A nanobody against a bacterial nucleoid-associated protein

The binder covers an acidic strand of a bacterial nucleoid-associated protein, the loop that follows it and parts of the nearby helices. Structures and binding changes here are a computational model's predictions, and none has been observed experimentally.

Target sequence: MSILDQGKMLLKAKQMQKELKNIEVEAQSGDGSITVVVNGEMHLKELTLDESFLKPENKRQLEKNIQQTISEAMSRAQAITAEKTREIMKGMNLNIPGL

Starting nanobody: QVQLVESGGGLVQAGGSLRLSCAASGRTFSDYIMGWFRQAQGKEREFVATITPGDGTTYYTNSVKGRFTISRDDATNTVYLQMNSLKPEDTAIYYCAARLGIRVRKKGKGRGVDYWGQGTQVTVSS

Here is the predicted structure of the unmutated complex.
């Protein structure tokens, strides 16, 4: 691998990180009480609760919905990230195990 | 073009029943959370009921639990709201809505309900 090829690979890796950061997965609970946004770097960017659900009798349901919605968002973000990483690596003629 | 068209609204006496239908066209909604929202005069639109794709799990706002039943028929691309034991406070315009529960977007894109119907009036007289 030439020095020029190493420079192209570094530039592509930086571009991939930027692209992953800009991919967002938005997930909402079935009742609409919870909205979650996770990006391609697995950062939780937003957690929004609907005000009409902010009552003591909803505590347990909200906790369950939050956990489930975050878990679903993370799982989907992980899948999309893996797919995008494979596409970028294919364009660079690289095959990285585990991706 | 995608359309959600509600029907079945009208005037009914308190204690009566109505069944709303939402006919969807222009795409398949079998992967969408389908739902009903309502807006009373001078109030914000509020959640009434949703039904998830696949397993058909239902959710209801507290004021309609035990009285309203949401259902879906993916073969006909139709969603229903059976409304029993109607009360004057159920008077509203009822809207059909569709949204994906999980969607991928670019940062800065909008969010919320993906498709709304035009609404159907339900009036419950005392």
């Amino acid at each position: 691998m030439s020095i020029l090829d190493q420079g192209k690979m570094l530039l592509k890796a930086k571009q991939m990180q930027k692209e992953l950061k800009n991919i967002e997965v938005e997930a909402q609970s079935g009742d609409g009480s919870i909205t979650v946004v996770v990006n391609g770097e697995m950062h939780l960017k937003e957690l929004t609760l609907d005000e009409s659900f902010l009552k003591p009798e909803n505590k347990r349901q909200l906790e369950k919905n939050i956990q489930q919605t975050i878990s679903e968002a993370m799982s989907r973000a992980q899948a999309i990230t893996a797919e995008k990483t494979r596409e970028i690596m294919k364009g660079m003629n690289l095959n990285i195990p585990g991706l | 073009q995608v359309q959600l068209v509600e029907s079945g609204g009208g005037l009914v006496q308190a204690g009566g029943s109505l069944r709303l239908s939402c006919a969807a066209s222009g795409r398949t909604f079998s992967d969408y959370i389908m739902g009903w929202f309502r807006q009373a005069q001078g109030k914000e639109r509020e959640f009434v009921a949703t039904i998830t794709p696949g397993d058909g799990t239902t959710y209801y706002t507290n004021s309609v639990k035990g009285r309203f039943t949401i259902s879906r028929d993916d073969a006909t691309n139709t969603v229903y709201l059976q409304m029993n034991s109607l009360k004057p406070e159920d008077t509203a315009i009822y809207y059909c809505a569709a949204r994906l529960g999980i969607r991928v977007r670019k940062k800065g894109k909008g969010r919320g309900v993906d498709y709304w119907g035009q609404g159907t009036q339900v009036t419950v007289s005392s």

Numbering runs sequentially along each chain, without an antibody scheme. The binder's CDR3 lies along the target's strand, I23 to Q28, and its G101, R103, R105 and K107 form backbone hydrogen bonds with the target's Q28, E26, E24 and N22, respectively. CDR2 and the framework residue F47 cover the target's loop around G30 and D31. Each variant mutates the current lead, the best design so far, which at first is the starting nanobody.

The first variant is V104S, in CDR3, where the valine packs against I80 on a target helix. Predicted binding is weaker than the starting design's. The model finds no reliable placement for the variant, so its contacts are unknown. A small, polar serine is probably a poor substitute for a hydrophobic side chain next to an isoleucine.

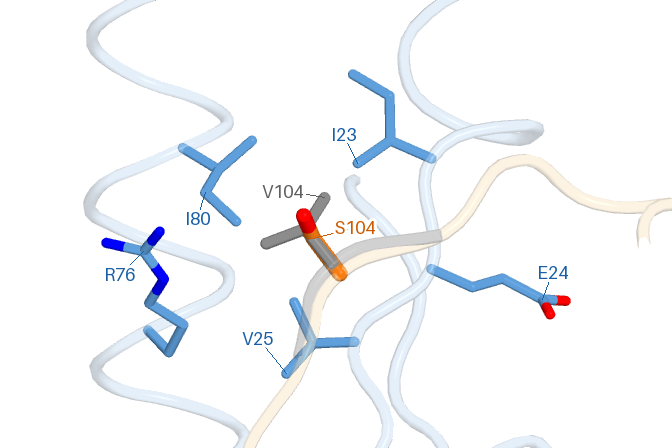
V104S near the target's I23, E24, V25, R76 and I80, with the old side chain gray, the new one orange and target residues blue. Throughout, dashed lines are the polar contacts of just the one model drawn; the text follows the consensus of the predictions, so the two can differ.

K109Q changes a CDR3 lysine that has no lasting contact with the target. Its predicted effect is to strengthen binding greatly, and the variant becomes the current lead. The glutamine makes no lasting contact either. Elsewhere, the binder's I102 trades packing on the target's E72 for V25, and its G112 gains a backbone hydrogen bond to E26. Removing one charge from a very basic loop may help it settle, but the contacts do not directly explain so large a gain.

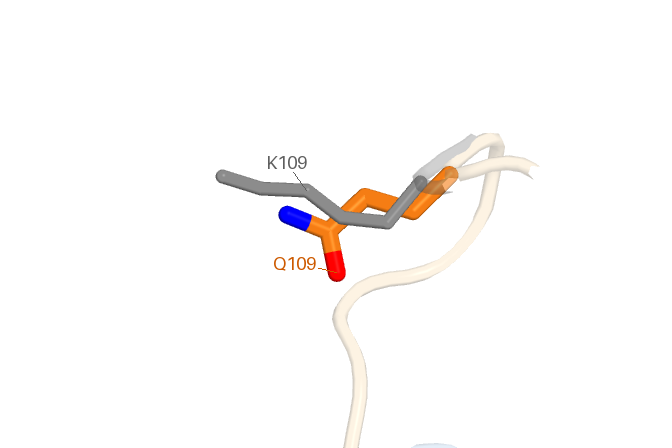
K109Q, with no target residue close enough to be drawn.

R99W/L100H alters the beginning of CDR3. R99 hydrogen-bonds to the target's Q28 and packs against it, while L100 has no regular partner. Should the pair be adopted, the target is expected to be held far more weakly. No dependable bound structure emerges. A rigid tryptophan may be unable to reproduce the arginine's interaction with Q28, though the histidine could also be responsible.

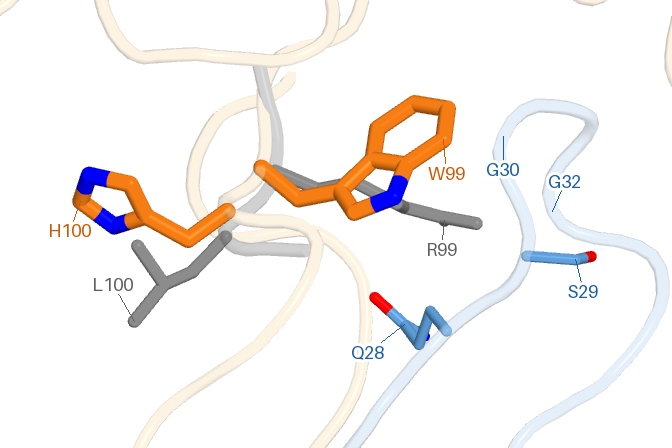
R99W/L100H beside the target's Q28, S29, G30 and G32.

R103K replaces a CDR3 arginine that meets the target's E26 through both a backbone hydrogen bond and a salt bridge. With it included, the binder is predicted to underperform the current lead. The lysine keeps only the backbone bond, and the binder's R105 also loses a salt bridge to the target's E46. Positive charge alone seems insufficient here, and arginine's broad, flat end may sit against E26 better than a lysine tip does.

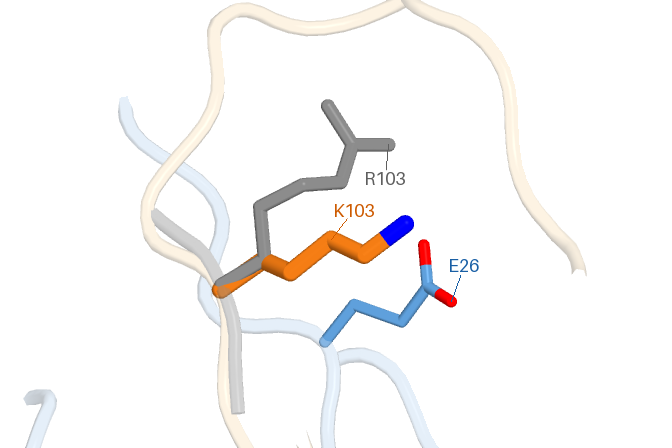
R103K next to the target's E26.

G101K/R111K changes two CDR3 positions. G101 pairs with the backbone of the target's Q28, and R111 packs on E26 and T35 and hydrogen-bonds to T35. Against the current lead, modelled binding is stronger, and both mutations are carried forward. K101 retains the backbone pairing, adds another hydrogen bond to the Q28 backbone and forms a salt bridge with E72 on a target helix. K111 only grazes E26, while the binder's I33 gains packing on G30. The new link to E72 is a plausible source of the gain, although the two mutations are not tested separately.

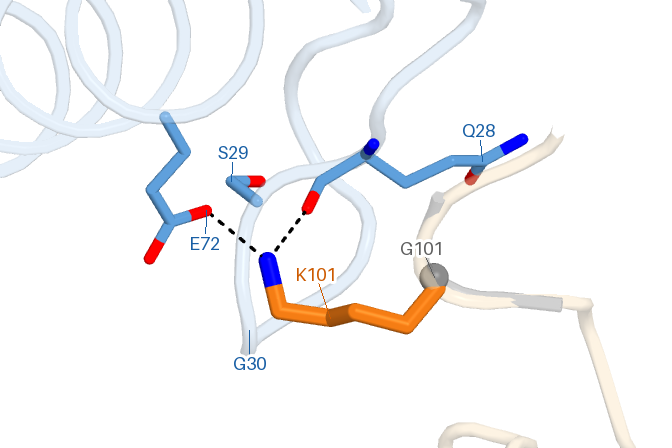
G101K among the target's Q28, S29, G30 and E72.

R103Y/K106P also falls in CDR3. R103 has its backbone bond, packing and salt bridge with the target's E26, and K106 lightly touches N22 and E24. The pair strengthens predicted binding and joins the current lead. Y103 keeps the backbone bond and the packing without the salt bridge, and P106 remains at the edge of the interface. The binder's I102 loses packing on V25 and A27. Given the R103K result, a flat side chain over E26 may matter more than charge. Proline could also stiffen the loop, so neither mutation can be credited alone.

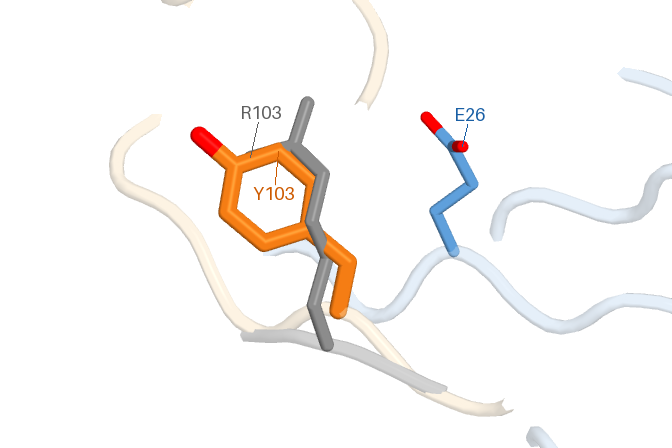
R103Y against the target's E26.

K101G/K107R removes the side chain that reaches the target's Q28 backbone and E72, and replaces a CDR3 lysine that packs on N22 and E24 and pairs with the N22 backbone. If both are adopted, the model expects a far weaker hold on the target. The variant's position on the target is uncertain. Glycine cannot bridge to E72, which may contribute, but earlier designs dock with glycine here, so K107R or the combination may matter too.

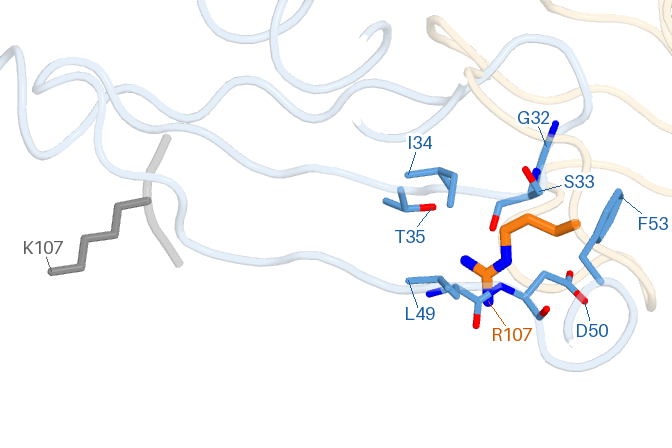
K107R, with the variant laid onto the earlier design's pose and the target's G32, S33, I34, T35, L49, D50 and F53 drawn.

I33V/G112M combines a CDR1 mutation with one in CDR3. The binder's I33 packs on the target's Q28 and G30, and G112 hydrogen-bonds to E26 through its backbone. As long as these mutations are included, the binder is predicted to trail the current lead. The shorter valine only brushes Q28 and G30. M112 keeps the backbone bond and packs on E26, but the binder's Y103 no longer does, and its T50 loses packing on D31. Looser coverage of the target's loop, or competition for space at E26, could explain the decline.

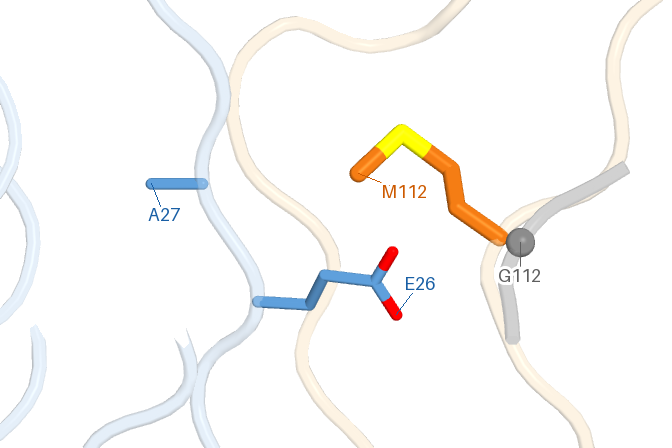
G112M beside the target's E26 and A27.

I33V/K111R again shortens the isoleucine lying on the target's Q28 and G30, this time with a change to the lysine that grazes E26. Computed binding is weaker than the current lead's. V33 keeps only a faint contact with G30, while R111 gains a salt bridge to the target's E46 and a hydrogen bond to T48. Both variants containing V33 lose ground, which suggests that isoleucine's extra carbon helps fill this spot, although I33V is never tried alone.

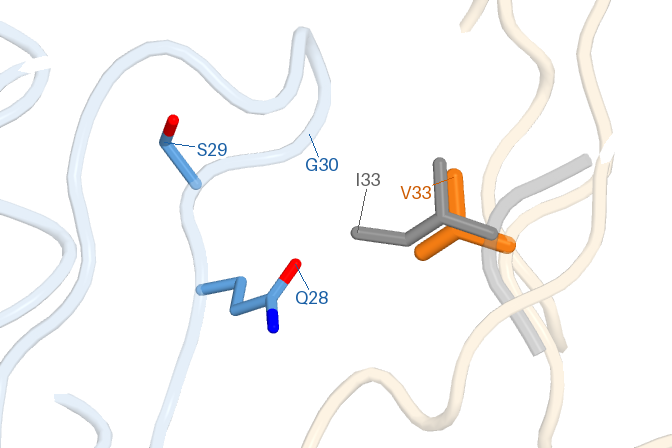
I33V near the target's Q28, S29 and G30.

K111R/V113P changes the same lysine, marginally in contact with the target's E26, and a CDR3 valine with no persistent target contact. The pair leaves predicted binding about as it is, and the current lead is retained. R111 now just skims E26 and T35, and P113 stays clear of the target. Both positions appear peripheral. The arginine's bridge to E46 does not recur, so it seems an unreliable contact to design around.

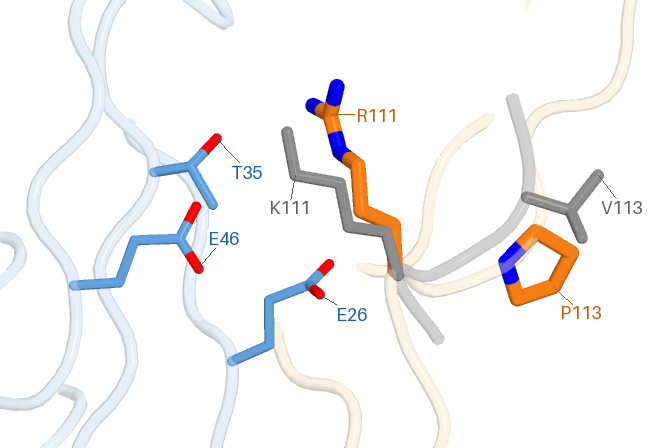
K111R/V113P with the target's E26, T35 and E46.

P106L/K107W sits where CDR3 leaves the target's strand. P106 lightly contacts N22 and E24, and K107 packs on both and pairs with the N22 backbone. Should these be adopted, the target is expected to be held more weakly. L106 brushes N22 and I23, and W107 preserves the lysine's backbone bond and packing. The contacts therefore explain little. Losing proline's rigidity, or a positive charge near the acidic E24, is a possible cause.

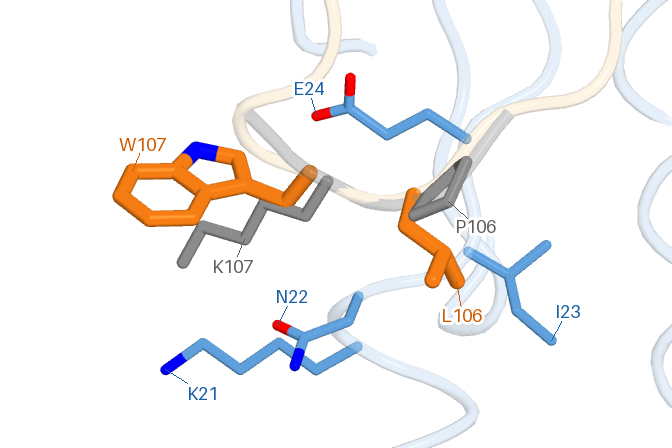
P106L/K107W along the target's K21, N22, I23 and E24.

R105S replaces the CDR3 arginine that pairs with the backbone of the target's E24 and forms salt bridges with both E24 and E26. With serine there, the binder is predicted to fall short of the current lead. The backbone bond survives, but both salt bridges disappear, as does the packing of the binder's Y103 on E26. K111 picks up contacts with the target's E26 and E46, evidently without making up the loss. The two glutamates lie on the same face of the strand and probably call for a long, positive side chain.

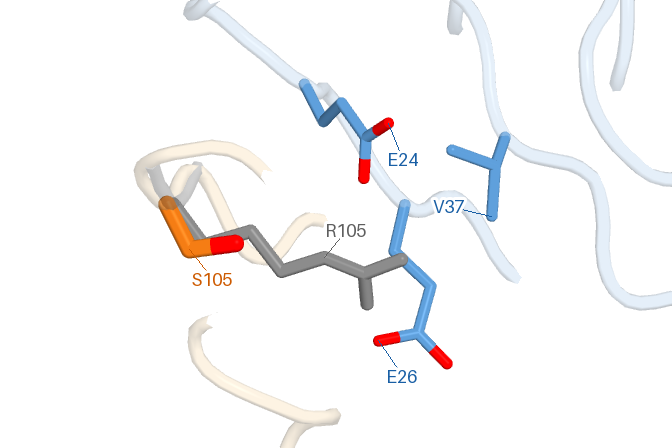
R105S facing the target's E24, E26 and V37.

R105N puts asparagine in place of that same arginine bridging the target's E24 and E26. Compared with the current lead, modelled binding is far weaker. Again only the backbone bond remains, and the binder's Y103 loses its packing on E26. A neutral amide apparently cannot stand in for the charge. K111 gains no contacts this time, though it is unclear whether that accounts for the larger drop.

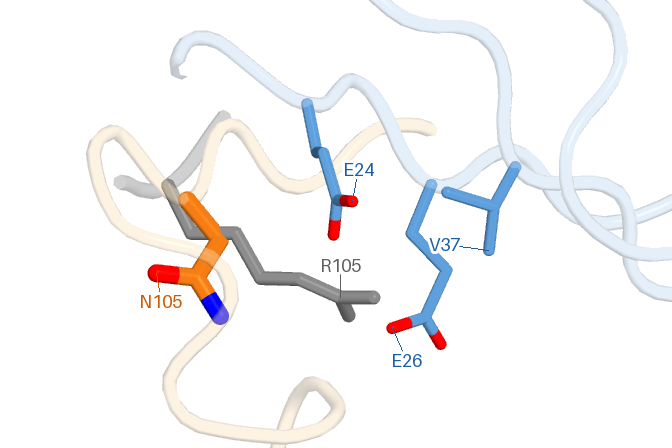
R105N facing the target's E24, E26 and V37.

Y103K/K111A changes two residues near the target's E26: the tyrosine that packs on it and pairs with its backbone, and the lysine that grazes it. The computed effect is to weaken binding greatly. K103 keeps only the backbone bond, and A111 remains a marginal contact. The binder's R99 gains a salt bridge to E26, but the new lysine forms none. This echoes R103K and fits a preference for a flat side chain at 103, although losing the charge at 111 may add to the cost.

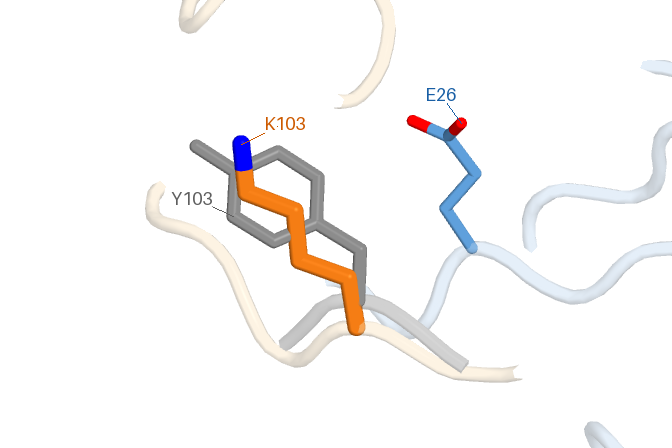
Y103K next to the target's E26.

K101R replaces the lysine that pairs with the target's Q28, makes a further hydrogen bond to its backbone and bridges to E72. If it is adopted, the model predicts a weaker hold on the target. Arginine keeps the pairing and the salt bridge but loses the additional hydrogen bond. Lysine's compact amino group probably fits better between the Q28 backbone and E72, where it can serve both.

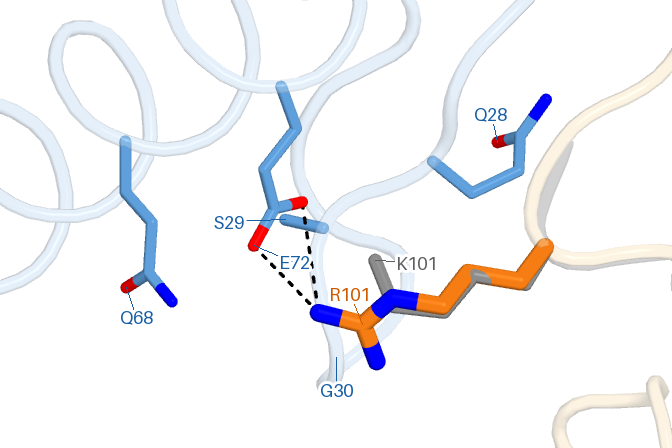
K101R among the target's Q28, S29, G30, Q68 and E72.

Y59W/K107L changes a CDR2 tyrosine packed on the target's G30 and D31, along with the CDR3 lysine that engages N22 and E24. With both included, the binder is expected to underperform the current lead by a wide margin. W59 keeps the loop contacts and also reaches the target's Q61. L107 still packs on N22 but loses the backbone bond and the contact with E24. Fraying at this end of CDR3 is a likely cause, though the bulkier tryptophan cannot be excluded.

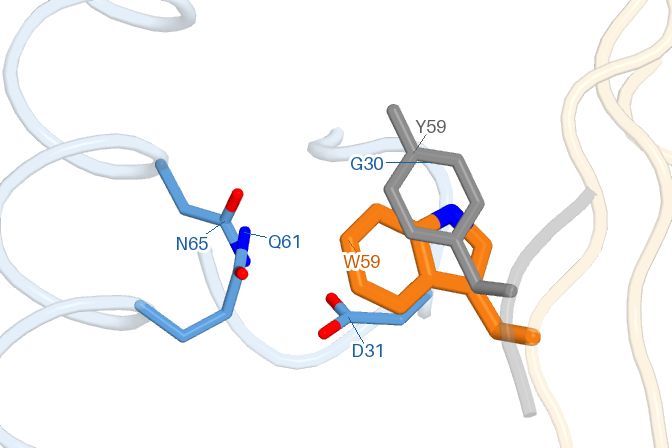
Y59W near the target's G30, D31, Q61 and N65.

The best design overall carries G101K/R103Y/K106P/K109Q/R111K, all in CDR3. It is predicted to bind far better than the starting nanobody, and its interface is modelled with confidence.

Final nanobody: QVQLVESGGGLVQAGGSLRLSCAASGRTFSDYIMGWFRQAQGKEREFVATITPGDGTTYYTNSVKGRFTISRDDATNTVYLQMNSLKPEDTAIYYCAARLKIYVRPKGQGKGVDYWGQGTQVTVSS

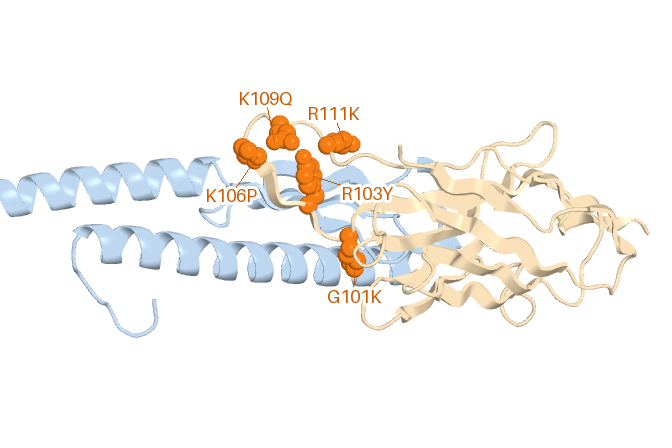
The final complex, with the target pale blue, the binder pale orange and the side chains that differ from the start shown as orange spheres.

Against this target, the predictions favor a CDR3 that pairs its backbone with N22, E24, E26 and Q28 and places positive charge selectively. On the binder, that means arginine at 105 to span the target's E24 and E26, lysine at 101 to link Q28 with E72, and glutamine over lysine at the noncontacting position 109. Position 103 appears to want a flat side chain over E26, and V104 supplies hydrophobic packing on I80. The binder's I33, F47, T50, Y59 and R99 cover the target's stretch from Q28 to D31. Keeping I33, R99, P106 and K107 looks prudent, although the evidence comes only from paired mutations.

The predictions argue against short neutral residues at 105, serine at 104, lysine at 103 and arginine at 101. Even a swap that preserves charge can cost a contact on this surface, so each side chain's shape and reach need to suit its particular partner.